Engineer: The target is a DUF7793 domain-containing protein from Bacteroidota: MRKIELRAFTTWVGDNEICYTVVKPNAVVELTDAMENTSAVKELSEGKVYPMLVNLKEIKSITKEARDHFAMQNRTPGVNAMALLIKSPSSTIIGNFFLGLHKSSVPAKLFTNEEKAITWLKQFHKK

The starting nanobody, numbered sequentially, is: EVQLVESGGGLVQPGGSLRLSCAASGSISSINVGAWYRQAPGKGRELVAGINSSGDEGYADSVKGRFTISRDNAKNTLYLQMNSLRPEDTAVYYCAFYPPRRSSRSSKRYWGQGTLVTVSS

Modelled complex:
Amino acid sequence: MRKIELRAFTTWVGDNEICYTVVKPNAVVELTDAMENTSAVKELSEGKVYPMLVNLKEIKSITKEARDHFAMQNRTPGVNAMALLIKSPSSTIIGNFFLGLHKSSVPAKLFTNEEKAITWLKQFHKK
Amino acid sequence: EVQLVESGGGLVQPGGSLRLSCAASGSISSINVGAWYRQAPGKGRELVAGINSSGDEGYADSVKGRFTISRDNAKNTLYLQMNSLRPEDTAVYYCAFYPPRRSSRSSKRYWGQGTLVTVSS
Repeated sequence: MRKIELRAFTTWVGDNEICYTVVKPNAVVELTDAMENTSAVKELSEGKVYPMLVNLKEIKSITKEARDHFAMQNRTPGVNAMALLIKSPSSTIIGNFFLGLHKSSVPAKLFTNEEKAITWLKQFHKK
Repeated sequence: EVQLVESGGGLVQPGGSLRLSCAASGSISSINVGAWYRQAPGKGRELVAGINSSGDEGYADSVKGRFTISRDNAKNTLYLQMNSLRPEDTAVYYCAFYPPRRSSRSSKRYWGQGTLVTVSS
């Protein structure tokens, strides 16, 4: 399937109808990166709505403006659930990001295991 | 090649307003992501505001509520309306464009040359 390469992310819709966003190693995610990701997801979704797996294992940091942007994104068409795949649950960077997403109407959950994240996300597929 | 031309900078009193414009020319047919940055003397370049093709907007906390970013897709032009200006807003303001993707290697950000905004009585 076609993958979209951005400055801080690689994003695609898998054959399993899950939207993947993988943060590039050592990336500092800024507002403009978040906005590029939103545009890429909208393009890839083609008007449909997908659960999203966000792979944060290799992230360095994410700015407040970028976190705020993603919190607003969760209220728009294109994404109906988010699984955040992390390396360690004790990361302050991940905690701040996850707290922002908790204010969203879109379900969000942390995982350290990708298979479990995918299983959880499949509950949100359209009927 | 793509060229970005900023305009609208100048000298203004505290509490005043300015509107900056950034017109894109060349081979870019649309703005994917547009942003304004600023650089005060002796400081690093910092984000002011951004907007994407969906119309999502984002702002630095220091300008939230006073500045508004907008775009005119037909003209490939990015705007920054700056209200309630303060002396600390004095800086060179730069626009930045992220063009539509053509390949992963060509996802470069384009910068304008900058326009000076001075807020002083």

Analyst: Every structure and outcome here is computed, and none rests on a binding measurement.

Engineer: The first candidate carries P100->L + R105->L in CDR3. True or false: it binds about as well as the starting design.

Analyst: False; it is predicted to bind better, and both changes stay. Neither old residue holds a steady contact, nor does L100. L105 only brushes target K3, I4 and E5, while binder D56 stops packing on target H69. Shedding a positive charge near target K3 may help, but the contacts explain little.

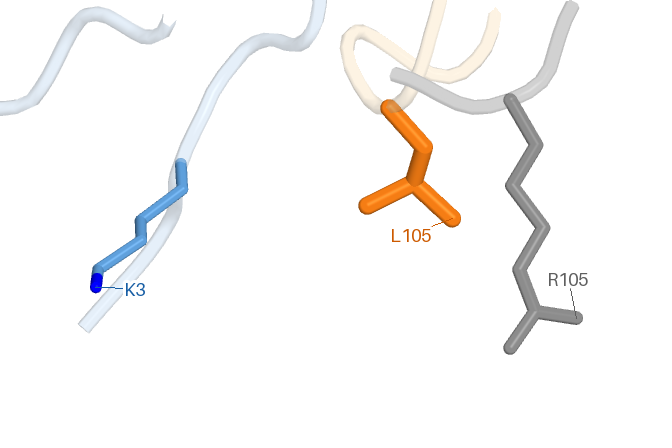
R105->L near target K3, with old side chains gray, new ones orange and target residues blue. Dashes in these pictures mark polar contacts in a single prediction; the text goes by what most predictions agree on, which may be fewer bonds.

Engineer: Is the binder improved by D56->I + S104->F + S107->Y + R109->G?

Analyst: It appears not; predicted binding worsens. In CDR2, I56 forfeits a salt bridge to target R75. In CDR3, F104 loses the serine's packing on target R2, and G109 makes no steady contact. Y107 rests against target R7 but gives up a backbone hydrogen bond with target E5 and another hydrogen bond to E36. Losing these polar anchors probably outweighs the new packing.

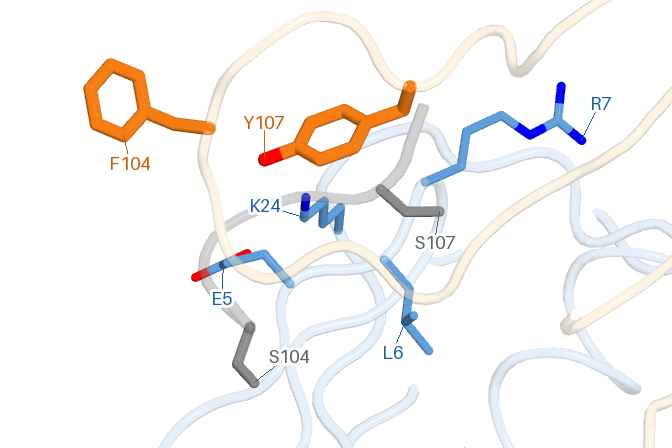
S107->Y and S104->F with target E5, L6, R7 and K24.

Engineer: If the I51->N + N52->Y candidate were made, would it lose its grip?

Analyst: Yes, its predicted grip loosens sharply, leaving no reliable bound arrangement. In CDR2, I51 grazes target M35 and N52 packs against it. Tyrosine may be too large beside that helix, or a polar residue at 51 may unsettle the loop.

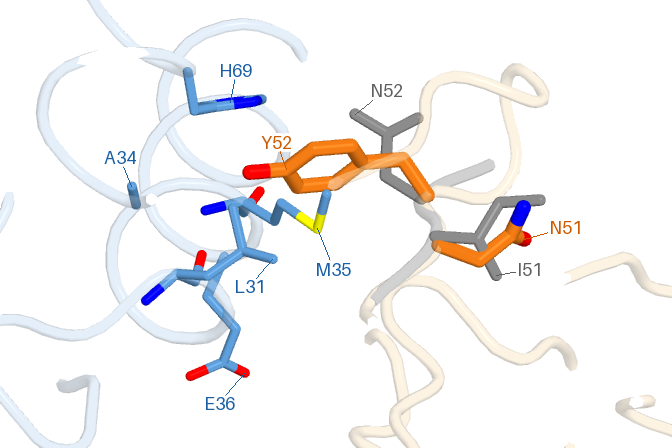
N52->Y and I51->N with target L31, A34, M35, E36 and H69.

Engineer: With S54->D + S106->K, would the complex be more or less stable?

Analyst: More stable, by prediction, so both changes are kept. In CDR2, the previously unengaged position 54 now forms a salt bridge with target K42. In CDR3, K106 packs on target E5, which serine hardly reached. Binder N32 also gains a hydrogen bond to target E36 and L105 settles against target R2, though Y98 leaves target T32. Each new charge meets an opposite one, which plausibly explains the gain.

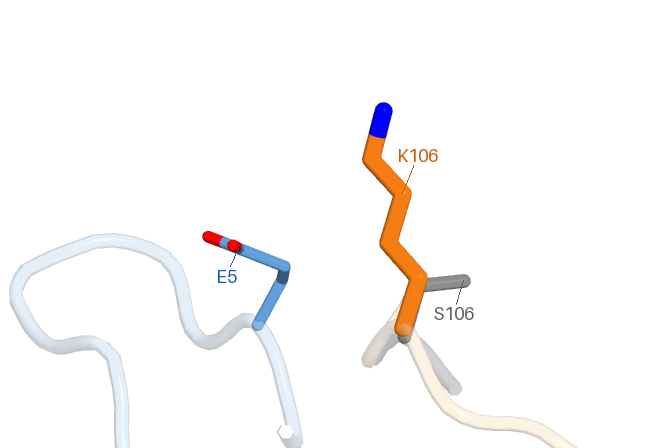
S106->K beside target E5.

Engineer: Which way does Y98->R + R109->Y, both in CDR3, shift affinity?

Analyst: Downward; predicted affinity drops. R98 keeps the packing on target E36 and adds salt bridges to D33 and E36, but lies close to the target's positive R7. Y109 escapes that same neighbour and hydrogen-bonds to target T32. Meanwhile binder L105 loses its hold on target R2 and E5, and N32 its bond to target E36. The local gains seem to cost contacts elsewhere.

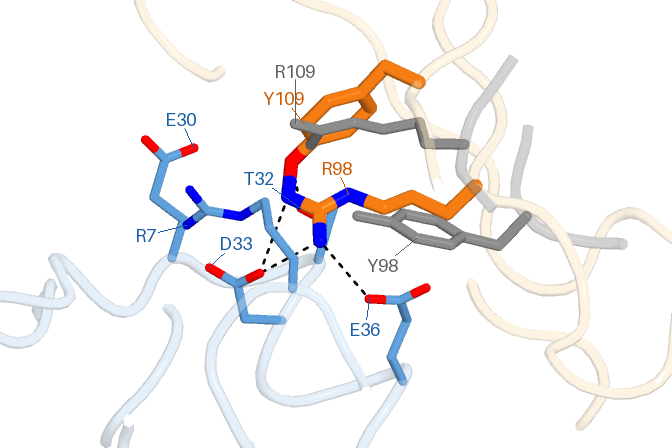
Y98->R and R109->Y with target R7, E30, T32, D33 and E36.

Engineer: True or false: N32->K + A35->L, in CDR1, binds about as well as the best design so far.

Analyst: False; it is predicted to bind far worse, with no dependable placement. Binder N32 hydrogen-bonds to target E36 and S39, and A35 just reaches target T32. Either longer side chain could crowd this helix.

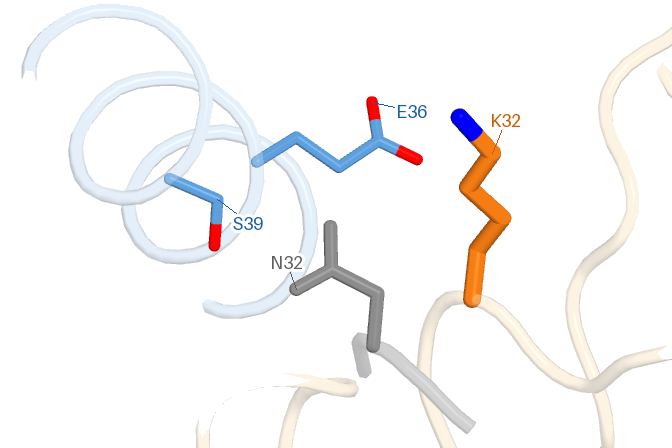
N32->K with target E36 and S39.

Engineer: Does G58->M + R109->Y improve the binder?

Analyst: It appears not; predicted binding falls steeply and the docking becomes uncertain. G58 in CDR2 skims target L31 and M35, while R109 sits near target R7. The earlier candidate with Y109 still docked, so I suspect methionine lacks room where glycine was.

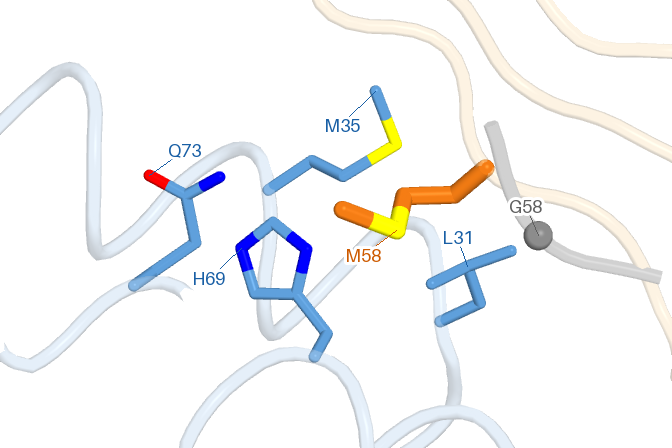
G58->M with target L31, M35, H69 and Q73.

Engineer: Would G50->D + L105->D + K106->R + R109->G loosen the grip?

Analyst: Yes, greatly, in the prediction; no convincing complex emerges. G50 in CDR2 lies by target L31 and M35, an oily spot unsuited to aspartate. Binder L105 packs on target R2 and shares a backbone bond with E5, against which K106 also packs, so D105 could bring like charges together. G109 removes the charge near target R7. No single change can be blamed.

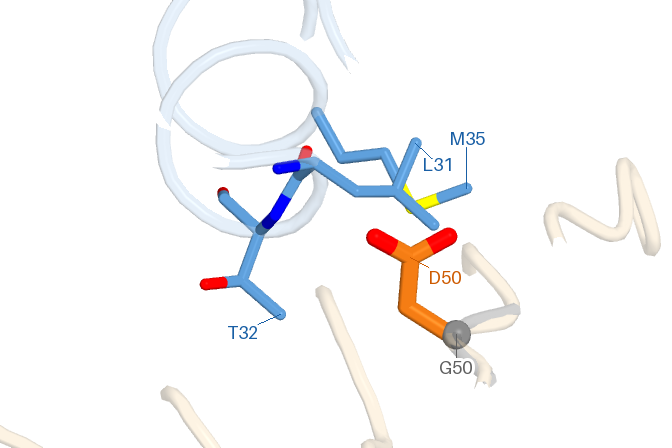
G50->D with target L31, T32 and M35.

Engineer: Would G50->F + R101->F + L105->I + R109->K make the complex more or less stable?

Analyst: Much less stable, as modelled, without a trustworthy fit. Phenylalanine at 50 may overfill the space by target L31 and M35. In CDR3, R101 packs on target I4 and forms a salt bridge with E43, which F101 cannot do. The milder changes near target R2 and R7 cannot be judged separately.

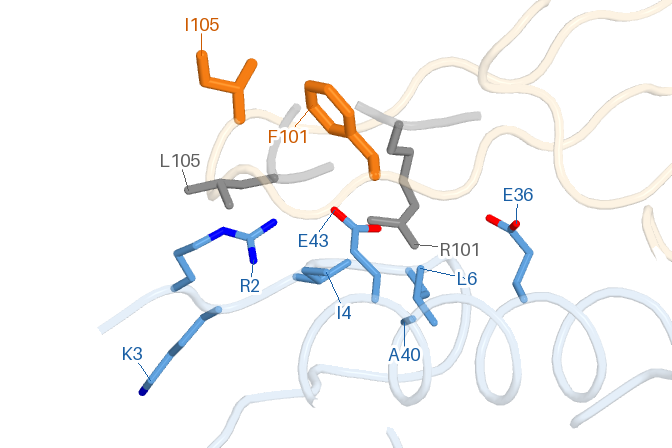
R101->F and L105->I with target R2, K3, I4, L6, E36, A40 and E43.

Engineer: Predict the direction of affinity for N52->I + D54->E + G58->N + L105->Y.

Analyst: Steeply downward, with no clear binding mode predicted. Binder positions 52 and 58 both adjoin target M35, D54 pairs with target K42, and L105 lies along target R2 and E5. Each replacement is bulkier or longer, so crowding is plausible, though its source is unclear.

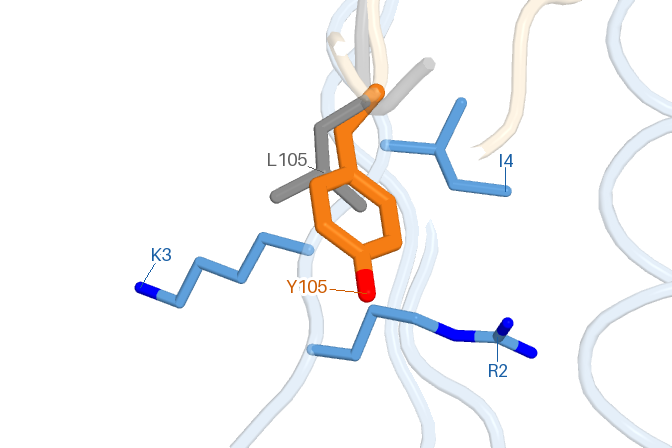
L105->Y with target R2, K3 and I4.

Engineer: True or false: N52->F + D54->W binds about as well as the best design so far.

Analyst: False; predicted binding is far weaker, and the nanobody finds no settled position. Tryptophan cannot keep the salt bridge to target K42, and phenylalanine puts a ring where the small asparagine meets target M35. Either could upset CDR2.

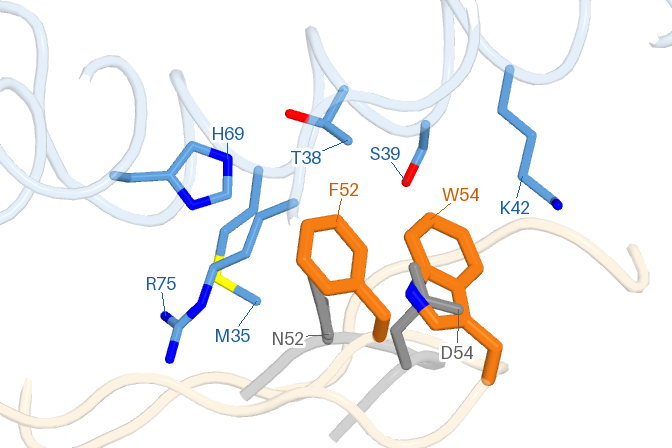
N52->F and D54->W with target M35, T38, S39, K42, H69 and R75.

Engineer: Is the binder improved by I31->V + N52->T + Y98->I + R102->L?

Analyst: It appears so; predicted binding strengthens, and all four carry forward. V31 in CDR1 and L102 in CDR3 both pack on target E43, which their predecessors reached weakly at most. T52 keeps the contact with target M35, and I98 covers target T32 as well as E36. Binder L100 now meets target I4 and A40, and L105 meets I4 too. Binder N32 loses its hydrogen bonds and R101 leaves target I4, so closer nonpolar packing seems to compensate.

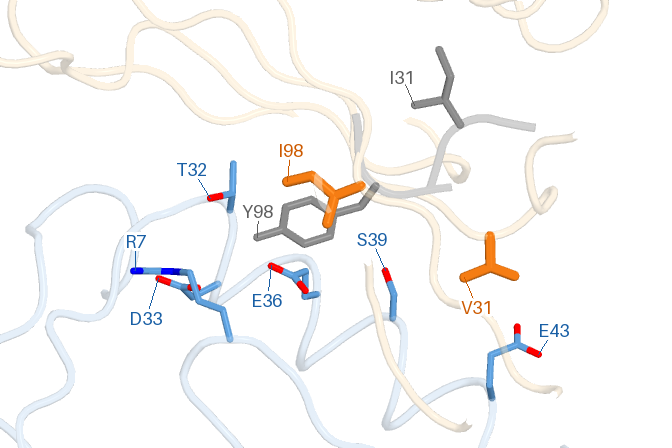
Y98->I and I31->V with target R7, T32, D33, E36, S39 and E43.

Engineer: If T52->S + G58->A were made, would it lose its grip?

Analyst: Yes, the predicted grip weakens drastically, with no credible docking. Serine removes a methyl group from the residue packing on target M35, while alanine adds one beside target L31 and M35. The other setbacks involving position 58 make alanine my suspect, but neither change appears alone.

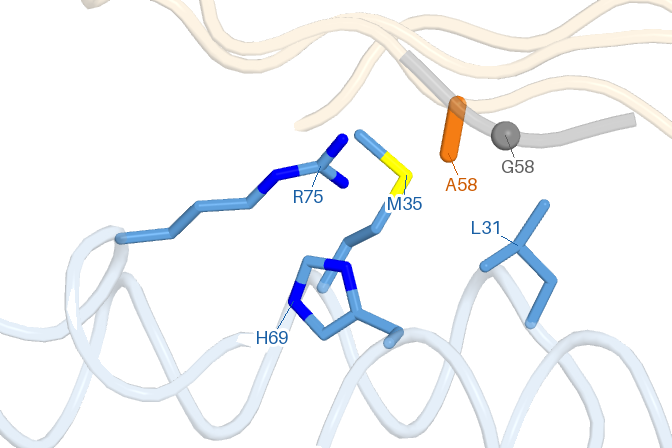
G58->A with target L31, M35, H69 and R75.

Engineer: More or less stable with E57->A + S103->E?

Analyst: About equally stable in the prediction, so neither is adopted. In CDR2, E57 only grazes target M35, while A57 makes a backbone hydrogen bond to target R75, with no evident benefit. Position 103 in CDR3 stays unengaged either way.

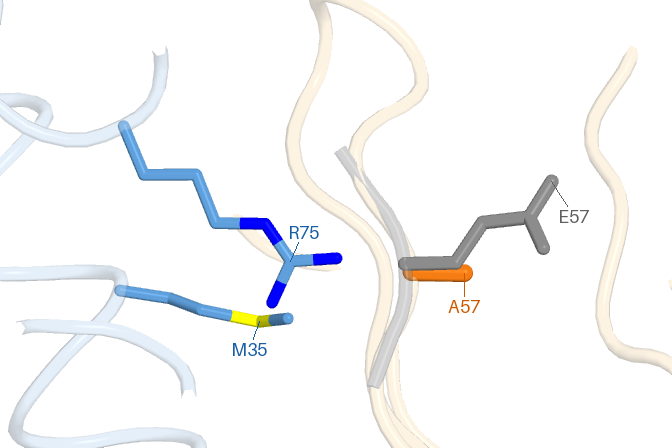
E57->A with target M35 and R75.

Engineer: Which way does G50->R + R109->T move affinity?

Analyst: Far downward, by prediction, and the bound arrangement is unresolved. Arginine at 50 brings bulk and charge to target L31 and M35. In the best design so far, R109 packs on target R7 despite their like charges, hydrogen-bonds to T32 and forms salt bridges with D33 and E36. Threonine cannot supply those bridges, so both changes may hurt.

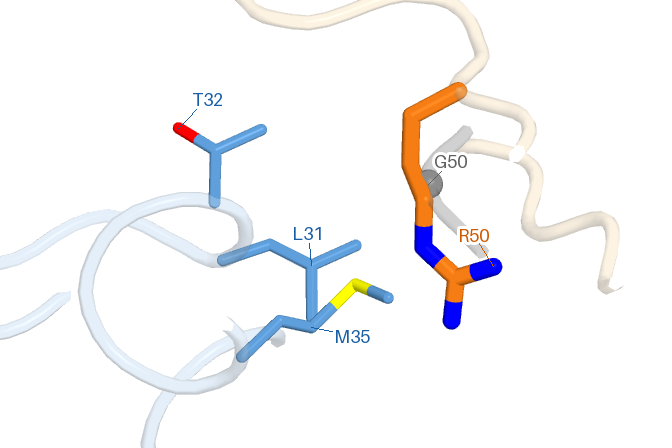
G50->R with target L31, T32 and M35.

Engineer: Which design comes out best overall?

Analyst: The one combining I31->V + N52->T + S54->D + Y98->I + P100->L + R102->L + R105->L + S106->K, predicted to bind far better than the start, with a confidently modelled interface: EVQLVESGGGLVQPGGSLRLSCAASGSISSVNVGAWYRQAPGKGRELVAGITSDGDEGYADSVKGRFTISRDNAKNTLYLQMNSLRPEDTAVYYCAFIPLRLSSLKSKRYWGQGTLVTVSS

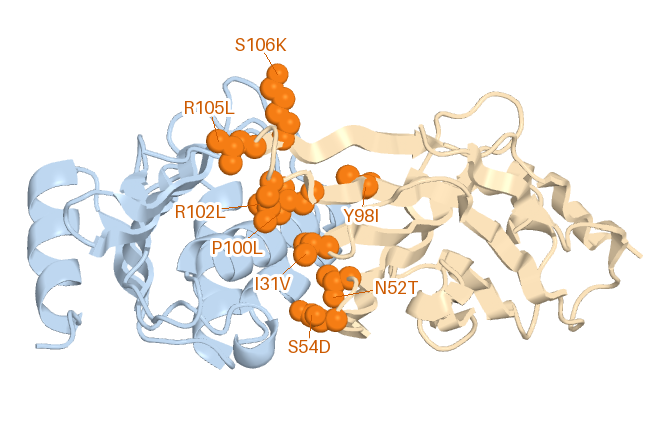
The whole final complex, with the target pale blue, the binder pale orange and side chains differing from the start as orange spheres.

Engineer: What does this target want from a binder?

Analyst: The predictions favor compact, mostly nonpolar side chains along the target's helix from L31 to E43, supplied by binder V31, V33, L47, T52, I98, L100 and L102, with Y37 hydrogen-bonding to target T32. Binder L105 packs on target R2 and I4, and both it and S107 pair with the backbone of E5. Complementary charges complete the interface: binder D54 with target K42, D61 with target K64, and R109 with target D33 and E36.

They disfavor replacing binder G50 or G58, placing a ring at 52, or giving up R109. Every such candidate fares worse, though always with other changes present, so these cautions remain inferences.